# Side-chain replacements in a minibinder against DNA polymerase III subunit chi

The target was DNA polymerase III subunit chi: MTDITFYFNVRSRETALCQLAGKALAAGKSICILTGSPAASQVLDRLLWEIPAIGFLPHCSFDAAIAEQTPIILDHRVELMRARDVLFNWTDHVAPRFGEFGRLIEIVDSDETLRLAARQRWAAYKQQGFSPSATDMTSPSDATANPSRSD

The starting minibinder was: SKNMTRAERKKEARIRIRQYRTYLKLLPRLHKELVKDKGGKEKKRAKRKIREVTANWNRQIRGLKKIAQ

A model of the two together, with the target as the first chain:
Amino acid sequence: MTDITFYFNVRSRETALCQLAGKALAAGKSICILTGSPAASQVLDRLLWEIPAIGFLPHCSFDAAIAEQTPIILDHRVELMRARDVLFNWTDHVAPRFGEFGRLIEIVDSDETLRLAARQRWAAYKQQGFSPSATDMTSPSDATANPSRSD
Amino acid sequence: SKNMTRAERKKEARIRIRQYRTYLKLLPRLHKELVKDKGGKEKKRAKRKIREVTANWNRQIRGLKKIAQ
């Protein structure tokens, strides 16, 4: 049964994504980041590739020639999804087919609209018989994507 | 913060070194994917980014080797 975790009170959703994905990679896990649109995929692609302050995490789309060798898939196309160890839900709804993954991660900042949508997803998971857990990220001083700074 | 032992920190560092080395092997293919639909300016920017990433990952490996000793 999928292990569902909500990380809330994050300072930046994108920084938390990079930190948590980095930890999952260090643990040898394969990752899928599902976005809600091509535009959202493009934004995260730029952040993961081009913005040095976020760091660089190796990723591609599901249909890339190197997808099976790439530890992170970033895509919005649900029909192309293939199971991996960890799913990051970067949509505003319950991710379709999330039960095919061993772990589902939700990241919630303080934005009121995003918090309300996340509470509705929490209730939906409970209604489906899952037991999501919550982790408060108010003081995430040791969680980084850069392993040389991890202690 | 974690209360990791010295042995645990060394083991984690060795795992991270292997992962960075794997990433370095993938990088030419990832670069190819990054630029396949981009124009000349974006290709130049991607080439600079790949050089910076390579240098950064090699620096990370060097730092992790000191921990793993």

All structures and binding outcomes were predicted by computation, and none was measured experimentally.

## Helix 1 beside target Ile66

Against the target, Leu30Phe/Glu33Phe made for a far worse predicted binder. In the binder's helix 1, Leu30 had rested against target Pro58 and Ile66, and Glu33 against Ile66. The variant could not be placed reliably, perhaps because the rings were too bulky for this loop surface. The starting design remained the running best, which changed only when a variant outranked it.

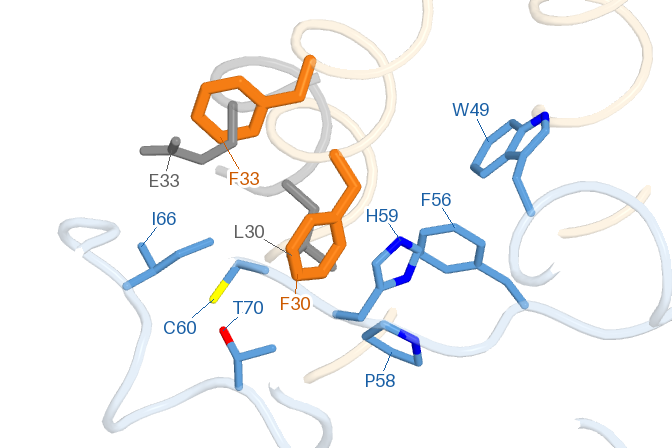
Leu30Phe/Glu33Phe is shown with old side chains gray, new ones orange and target residues, including Pro58 and Ile66, blue. Throughout, dashed lines are the polar contacts of just the one model drawn; the discussion ignores those that don't recur across predictions.

Benchmarked against the running best, the Tyr20Leu/Arg29Ile variant ranked lower for predicted binding. Binder Tyr20 had made no steady target contact, whereas Arg29 had lain against target Ile66. The variant's binding position was uncertain, so the loss could not be traced to either replacement.

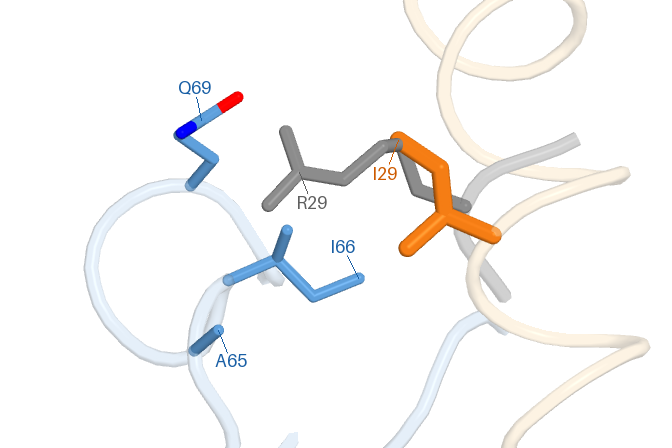
Arg29Ile is shown with target Ala65, Ile66 and Gln69.

## Helix 2 and the target's loops

The predicted affinity conferred by Ala46Met/Glu52Thr far exceeded that of the running best. Neither original residue in helix 2 had touched the target steadily, but Met46 now reached target Trp49 and Thr52 met target Ile54. Flexible methionine can mould itself to an indole ring, and threonine offers a methyl group to an aliphatic neighbour, so either could have contributed. Binder Leu34 also gained contact with target Phe56 and His59, and binder Lys38 formed a salt bridge with target Asp45. Both replacements were carried forward.

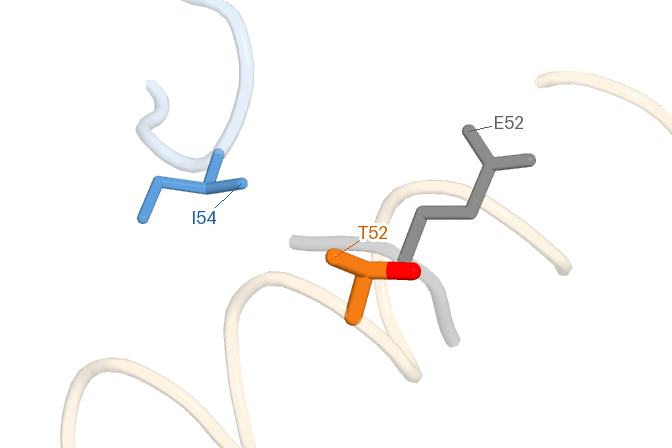
Glu52Thr is shown with target Ile54.

Of the running best and the Arg29Ile/Thr52Ile variant, the better predicted binder was the running best. The isoleucines retained contact with target Ile66 and Ile54, respectively. However, binder Leu26 replaced Leu30 against Ile66, binder Leu34 left target His59, and the salt bridge from binder Lys38 disappeared. These indirect shifts may have outweighed any benefit of added hydrophobicity.

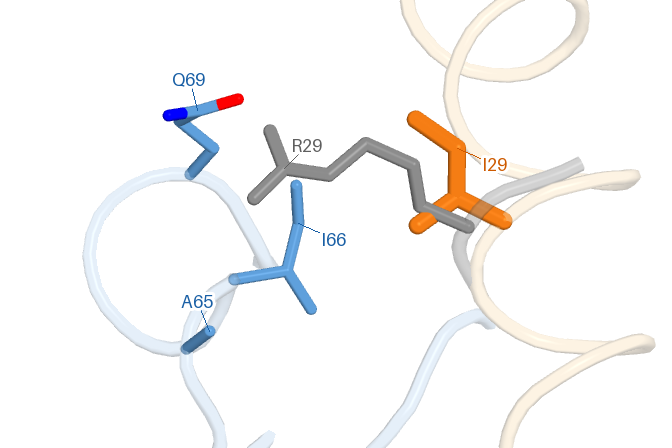
Arg29Ile appears beside target Ala65, Ile66 and Gln69.

The Arg29Ser/Asn56Arg variant was predicted to lose affinity. Binder Ser29 still touched target Ile66, but Arg56 only grazed target Ile54, which Asn56 had both leaned on and held by a backbone hydrogen bond. Binder Thr52 also lost Ile54, while binder Leu30 and Lys49 lost target Thr70 and Ala53, respectively. A short amide probably suited this loop better than a long, charged chain.

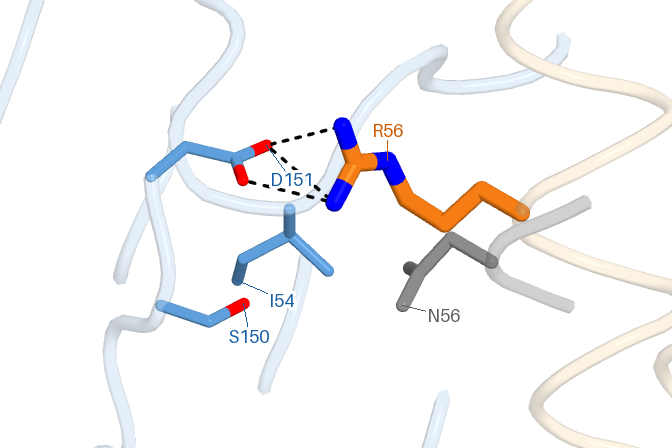
Asn56Arg is shown with target Ile54, Ser150 and Asp151.

Arg29Asp/Trp57Asp was notable for greatly impairing modelled binding. Binder Asp29 stayed against target Ile66, but Asp57 lacked the tryptophan's contact with target Phe56, and binder Val53 parted from target Gly55. Exchanging an aromatic partner of Phe56 for a small carboxylate was a plausible cause, although it was not tested alone.

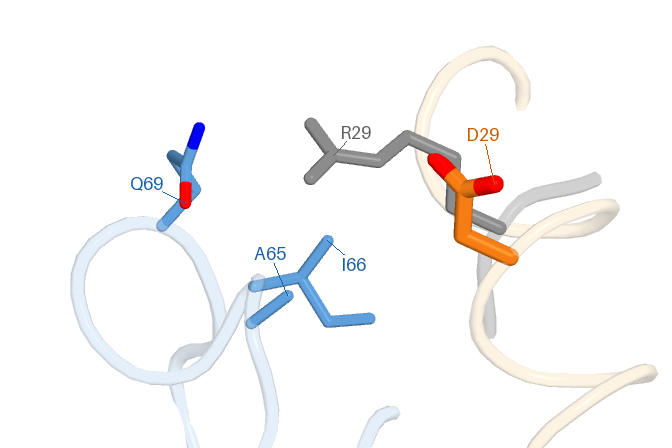
Arg29Asp is shown with target Ala65, Ile66 and Gln69.

## Target Trp49 and its surroundings

Leu30Asn/Leu34Gly made for a worse predicted binder. Binder Leu30 had covered target Pro58, Ile66 and Thr70; Asn30 instead met Phe56 and hydrogen-bonded to the His59 backbone. Binder Leu34 had contacted target Phe56 and His59, whereas Gly34 scarcely reached Trp49. The new hydrogen bond apparently did not repay the lost nonpolar surface, and glycine may also have loosened the helix.

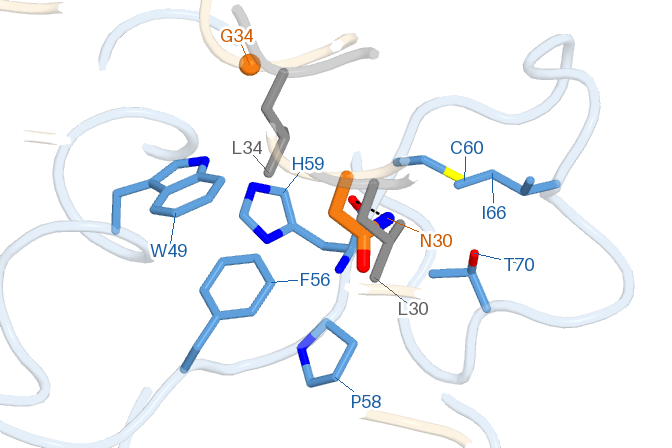
Leu30Asn/Leu34Gly is shown with target residues including Trp49, Phe56, Pro58 and His59.

Compared with the running best, the Leu26Met/Lys49Glu variant ranked far lower for predicted binding. Binder Leu26 had touched target Gln69, while binder Lys49 had lain along target Trp49 and hydrogen-bonded to the backbone of Trp49, Pro52, Ala53 and Gly55. No dependable complex emerged for the variant. Glutamate cannot donate hydrogen bonds to backbone carbonyls as lysine does, which offered a likely explanation.

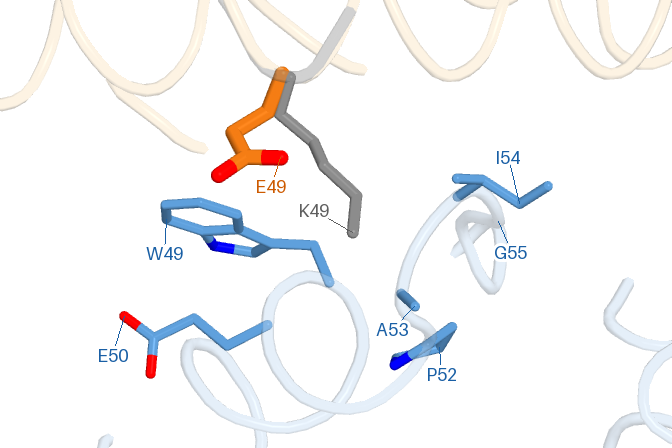
Lys49Glu is laid onto the earlier design's pose, beside target Trp49, Pro52, Ala53 and Gly55.

The computed affinity of Arg45Gln/Asn56Glu trailed that of the running best. Binder Arg45 had formed a salt bridge with target Glu50, albeit near the like charge of target Arg46; Gln45 settled against Trp49 instead. Binder Glu56 hardly touched target Ile54, and Thr52 lost that contact too. As with arginine at position 56, the missing backbone hydrogen bond may have mattered.

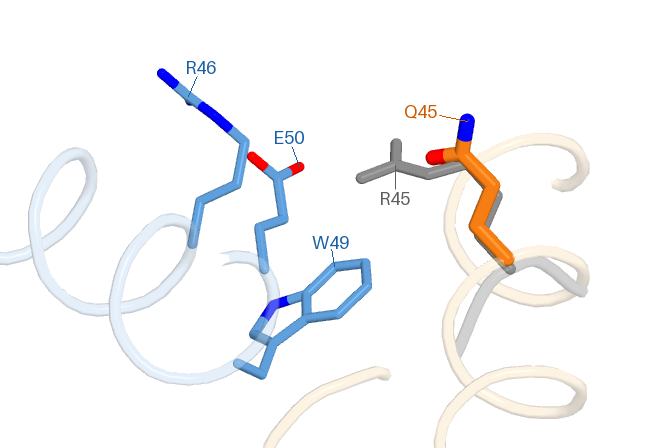
Arg45Gln is shown with target Arg46, Trp49 and Glu50.

Between the running best and the Tyr23Asp/Lys49Tyr variant, the prediction strongly favored the running best. Binder Tyr23 had sat against target Pro58 and Pro71, whose rings suit an aromatic partner. The variant gave up both that side chain and the lysine that held the target backbone. Either loss could explain why it found no well-defined position.

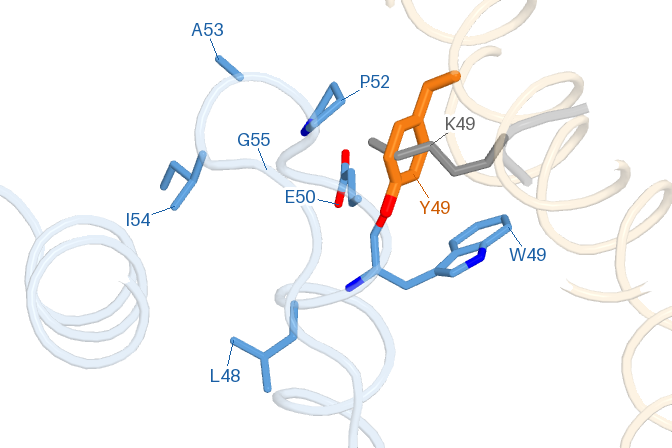
Lys49Tyr is shown with target residues including Trp49, Pro52 and Gly55.

The Arg29Val/Glu42Tyr variant was expected to lose much of its affinity. Binder Arg29 had contacted target Ile66, and binder Glu42 had formed a salt bridge with target Arg46. Neutral tyrosine could not preserve that charge pairing, although the modelled complex was too uncertain to establish the cause.

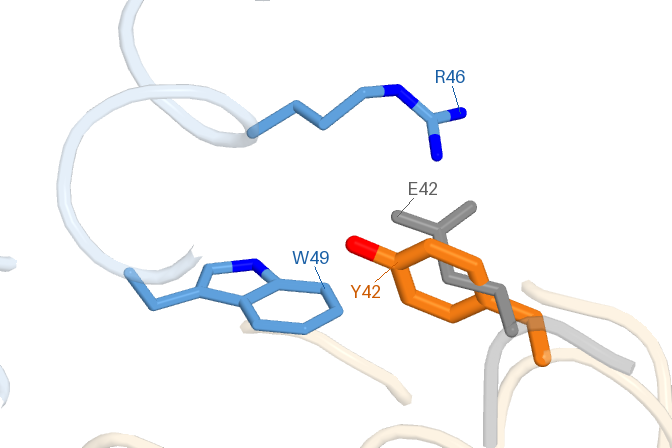
Glu42Tyr is laid onto the earlier design's pose, beside target Arg46 and Trp49.

## Along helix 1 and the adjoining surface

Tyr23Phe/Arg29Ile was of interest because it impaired predicted binding. Binder Phe23 kept target Pro58 and Pro71, Ile29 kept target Ile66, and binder His31 even gained contact with target Trp49. The contacts did not explain the decline.

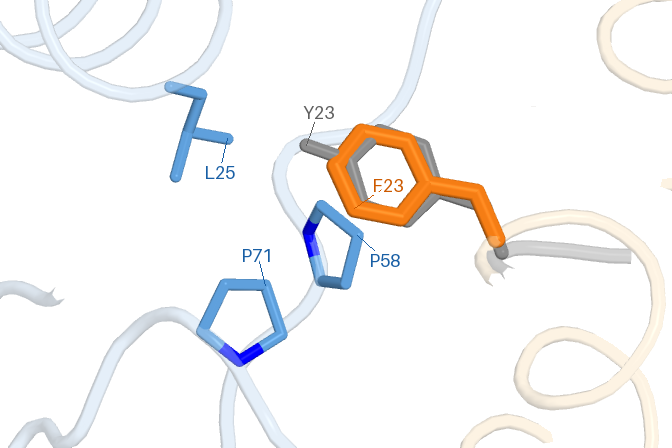
Tyr23Phe is shown with target Leu25, Pro58 and Pro71.

Against the target, Glu12Lys/Tyr20Val made for a much poorer predicted binder. Neither binder position contacted the target steadily, before or after, so the interface offered no explanation. Both variants that removed Tyr20 fared worse, which might reflect a role in supporting the binder's own fold.

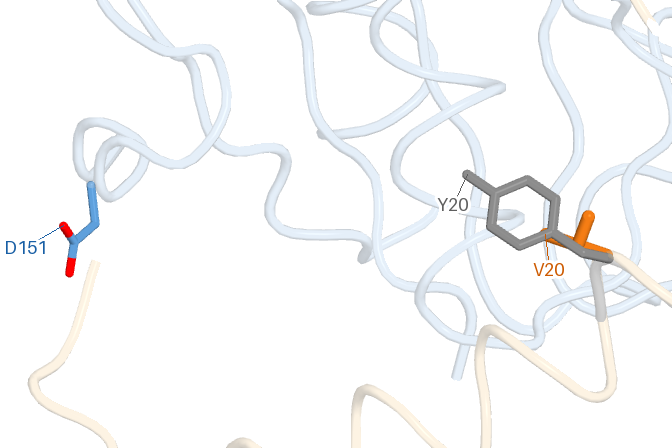
Tyr20Val is shown with target Asp151.

Benchmarked against the running best, the Arg29Ile/Leu34Tyr variant ranked higher for predicted binding. Binder Ile29 remained on target Ile66, while position 34 exchanged target Phe56 and His59 for Asp45, Arg46 and Trp49. Tyrosine's broad ring and polar tip plausibly suited this partly charged, partly aromatic helix. Binder Leu27 gained contact with Trp49, although binder Lys49 no longer lay along it, Lys38 lost its salt bridge, and Glu42 approached the like charge of target Glu50. Since Arg29Ile had appeared in three poorer variants, tyrosine seemed the likelier contributor, but neither replacement was isolated. Both were carried forward.

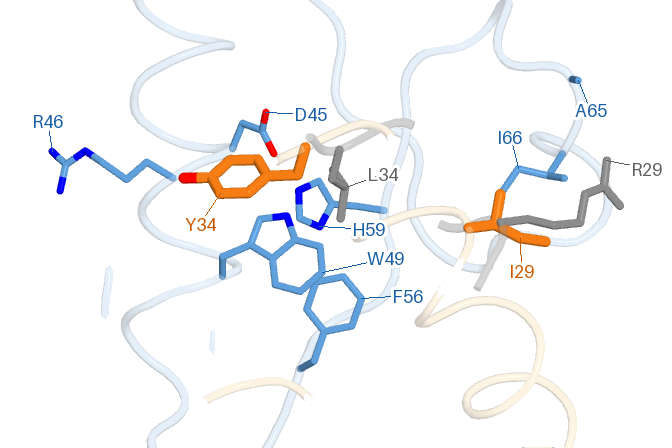
Arg29Ile/Leu34Tyr is shown with target residues including Asp45, Arg46, Trp49 and Ile66.

The predicted affinity conferred by Gln19Trp/Val53Tyr fell far below that of the running best. Binder Trp19 touched target Gly28 and Pro71 but lacked the glutamine's hydrogen bond to the target Leu25 backbone. Binder Tyr53 kept the valine's contacts with target Gly55 and Phe56, adding Ile54 and a hydrogen bond to the Gly55 backbone. Meanwhile, binder Lys49 lost its own bond to Gly55, and binder Asn56 no longer leaned on Ile54. The larger rings may have displaced better interactions than they supplied.

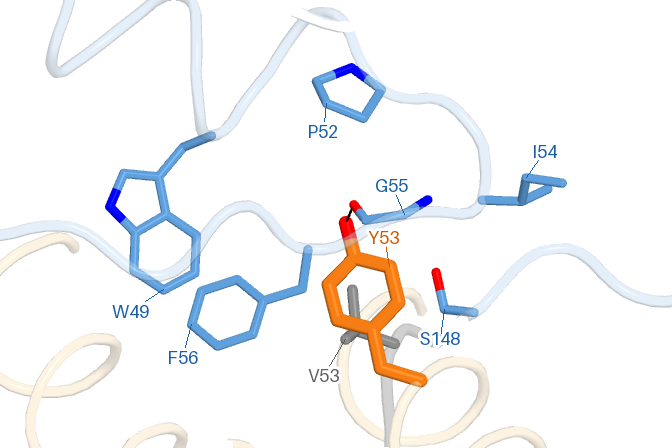
Val53Tyr is shown with target residues including Ile54, Gly55 and Phe56.

Of the running best and the Ile15Arg/Leu64Phe variant, the better predicted binder was the variant. Binder Ile15 had made no steady contact, whereas the longer Arg15 donated a hydrogen bond to the backbone of target Ala26. Position 64 in helix 2 had no steady target partner with either side chain. The new bond was a plausible source of the gain, though an indirect effect of Phe64 remained possible. Both replacements were kept.

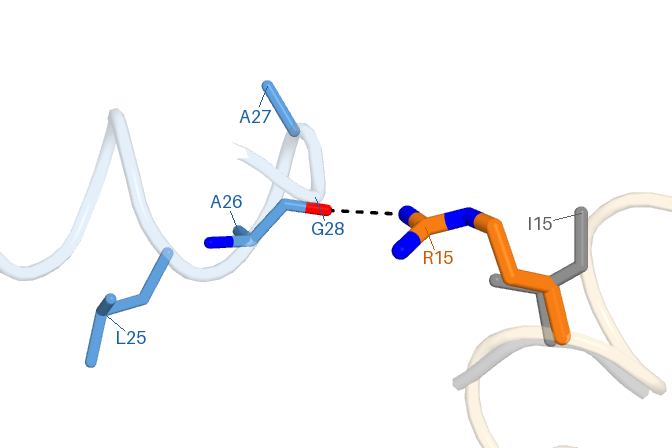
Ile15Arg is shown with target Leu25, Ala26, Ala27 and Gly28.

## The interface as a whole

The best design overall carried Ile15Arg/Arg29Ile/Leu34Tyr/Ala46Met/Glu52Thr/Leu64Phe and ranked far above the start for predicted binding, with a confidently modelled interface.

Its sequence was: SKNMTRAERKKEARRRIRQYRTYLKLLPILHKEYVKDKGGKEKKRMKRKIRTVTANWNRQIRGFKKIAQ

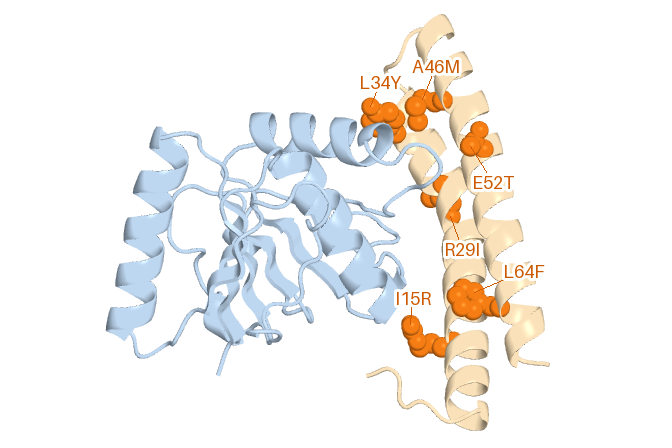
The final complex is shown with the target pale blue, the binder pale orange and side chains that differ from the start as orange spheres.

The predictions favored a binder that covered the target's nonpolar surface. Binder Leu27, Tyr34, Met46 and Ile50 surrounded target Trp49; binder Leu27, Leu30, Val53 and Trp57 met target Phe56; and binder Tyr23, Ile29 and Leu30 covered the patch formed by target Pro58, Ile66 and Pro71. Around this core, the favored design placed Thr52 against target Ile54, paired Arg45 with target Glu50, and offered hydrogen bonds to the target backbone from Arg15, Gln19, Lys49 and Asn56.

Because replacements came in pairs, preferences at single positions remained inferences. Within that limit, the predictions argued against acidic residues at binder positions 23, 49 and 57, bulky rings at 19, 30, 49 and 53, long charged chains at 56, glycine at 34, and removal of Tyr20 or Glu42. They favored extending the interface while preserving its nonpolar core and backbone hydrogen bonds.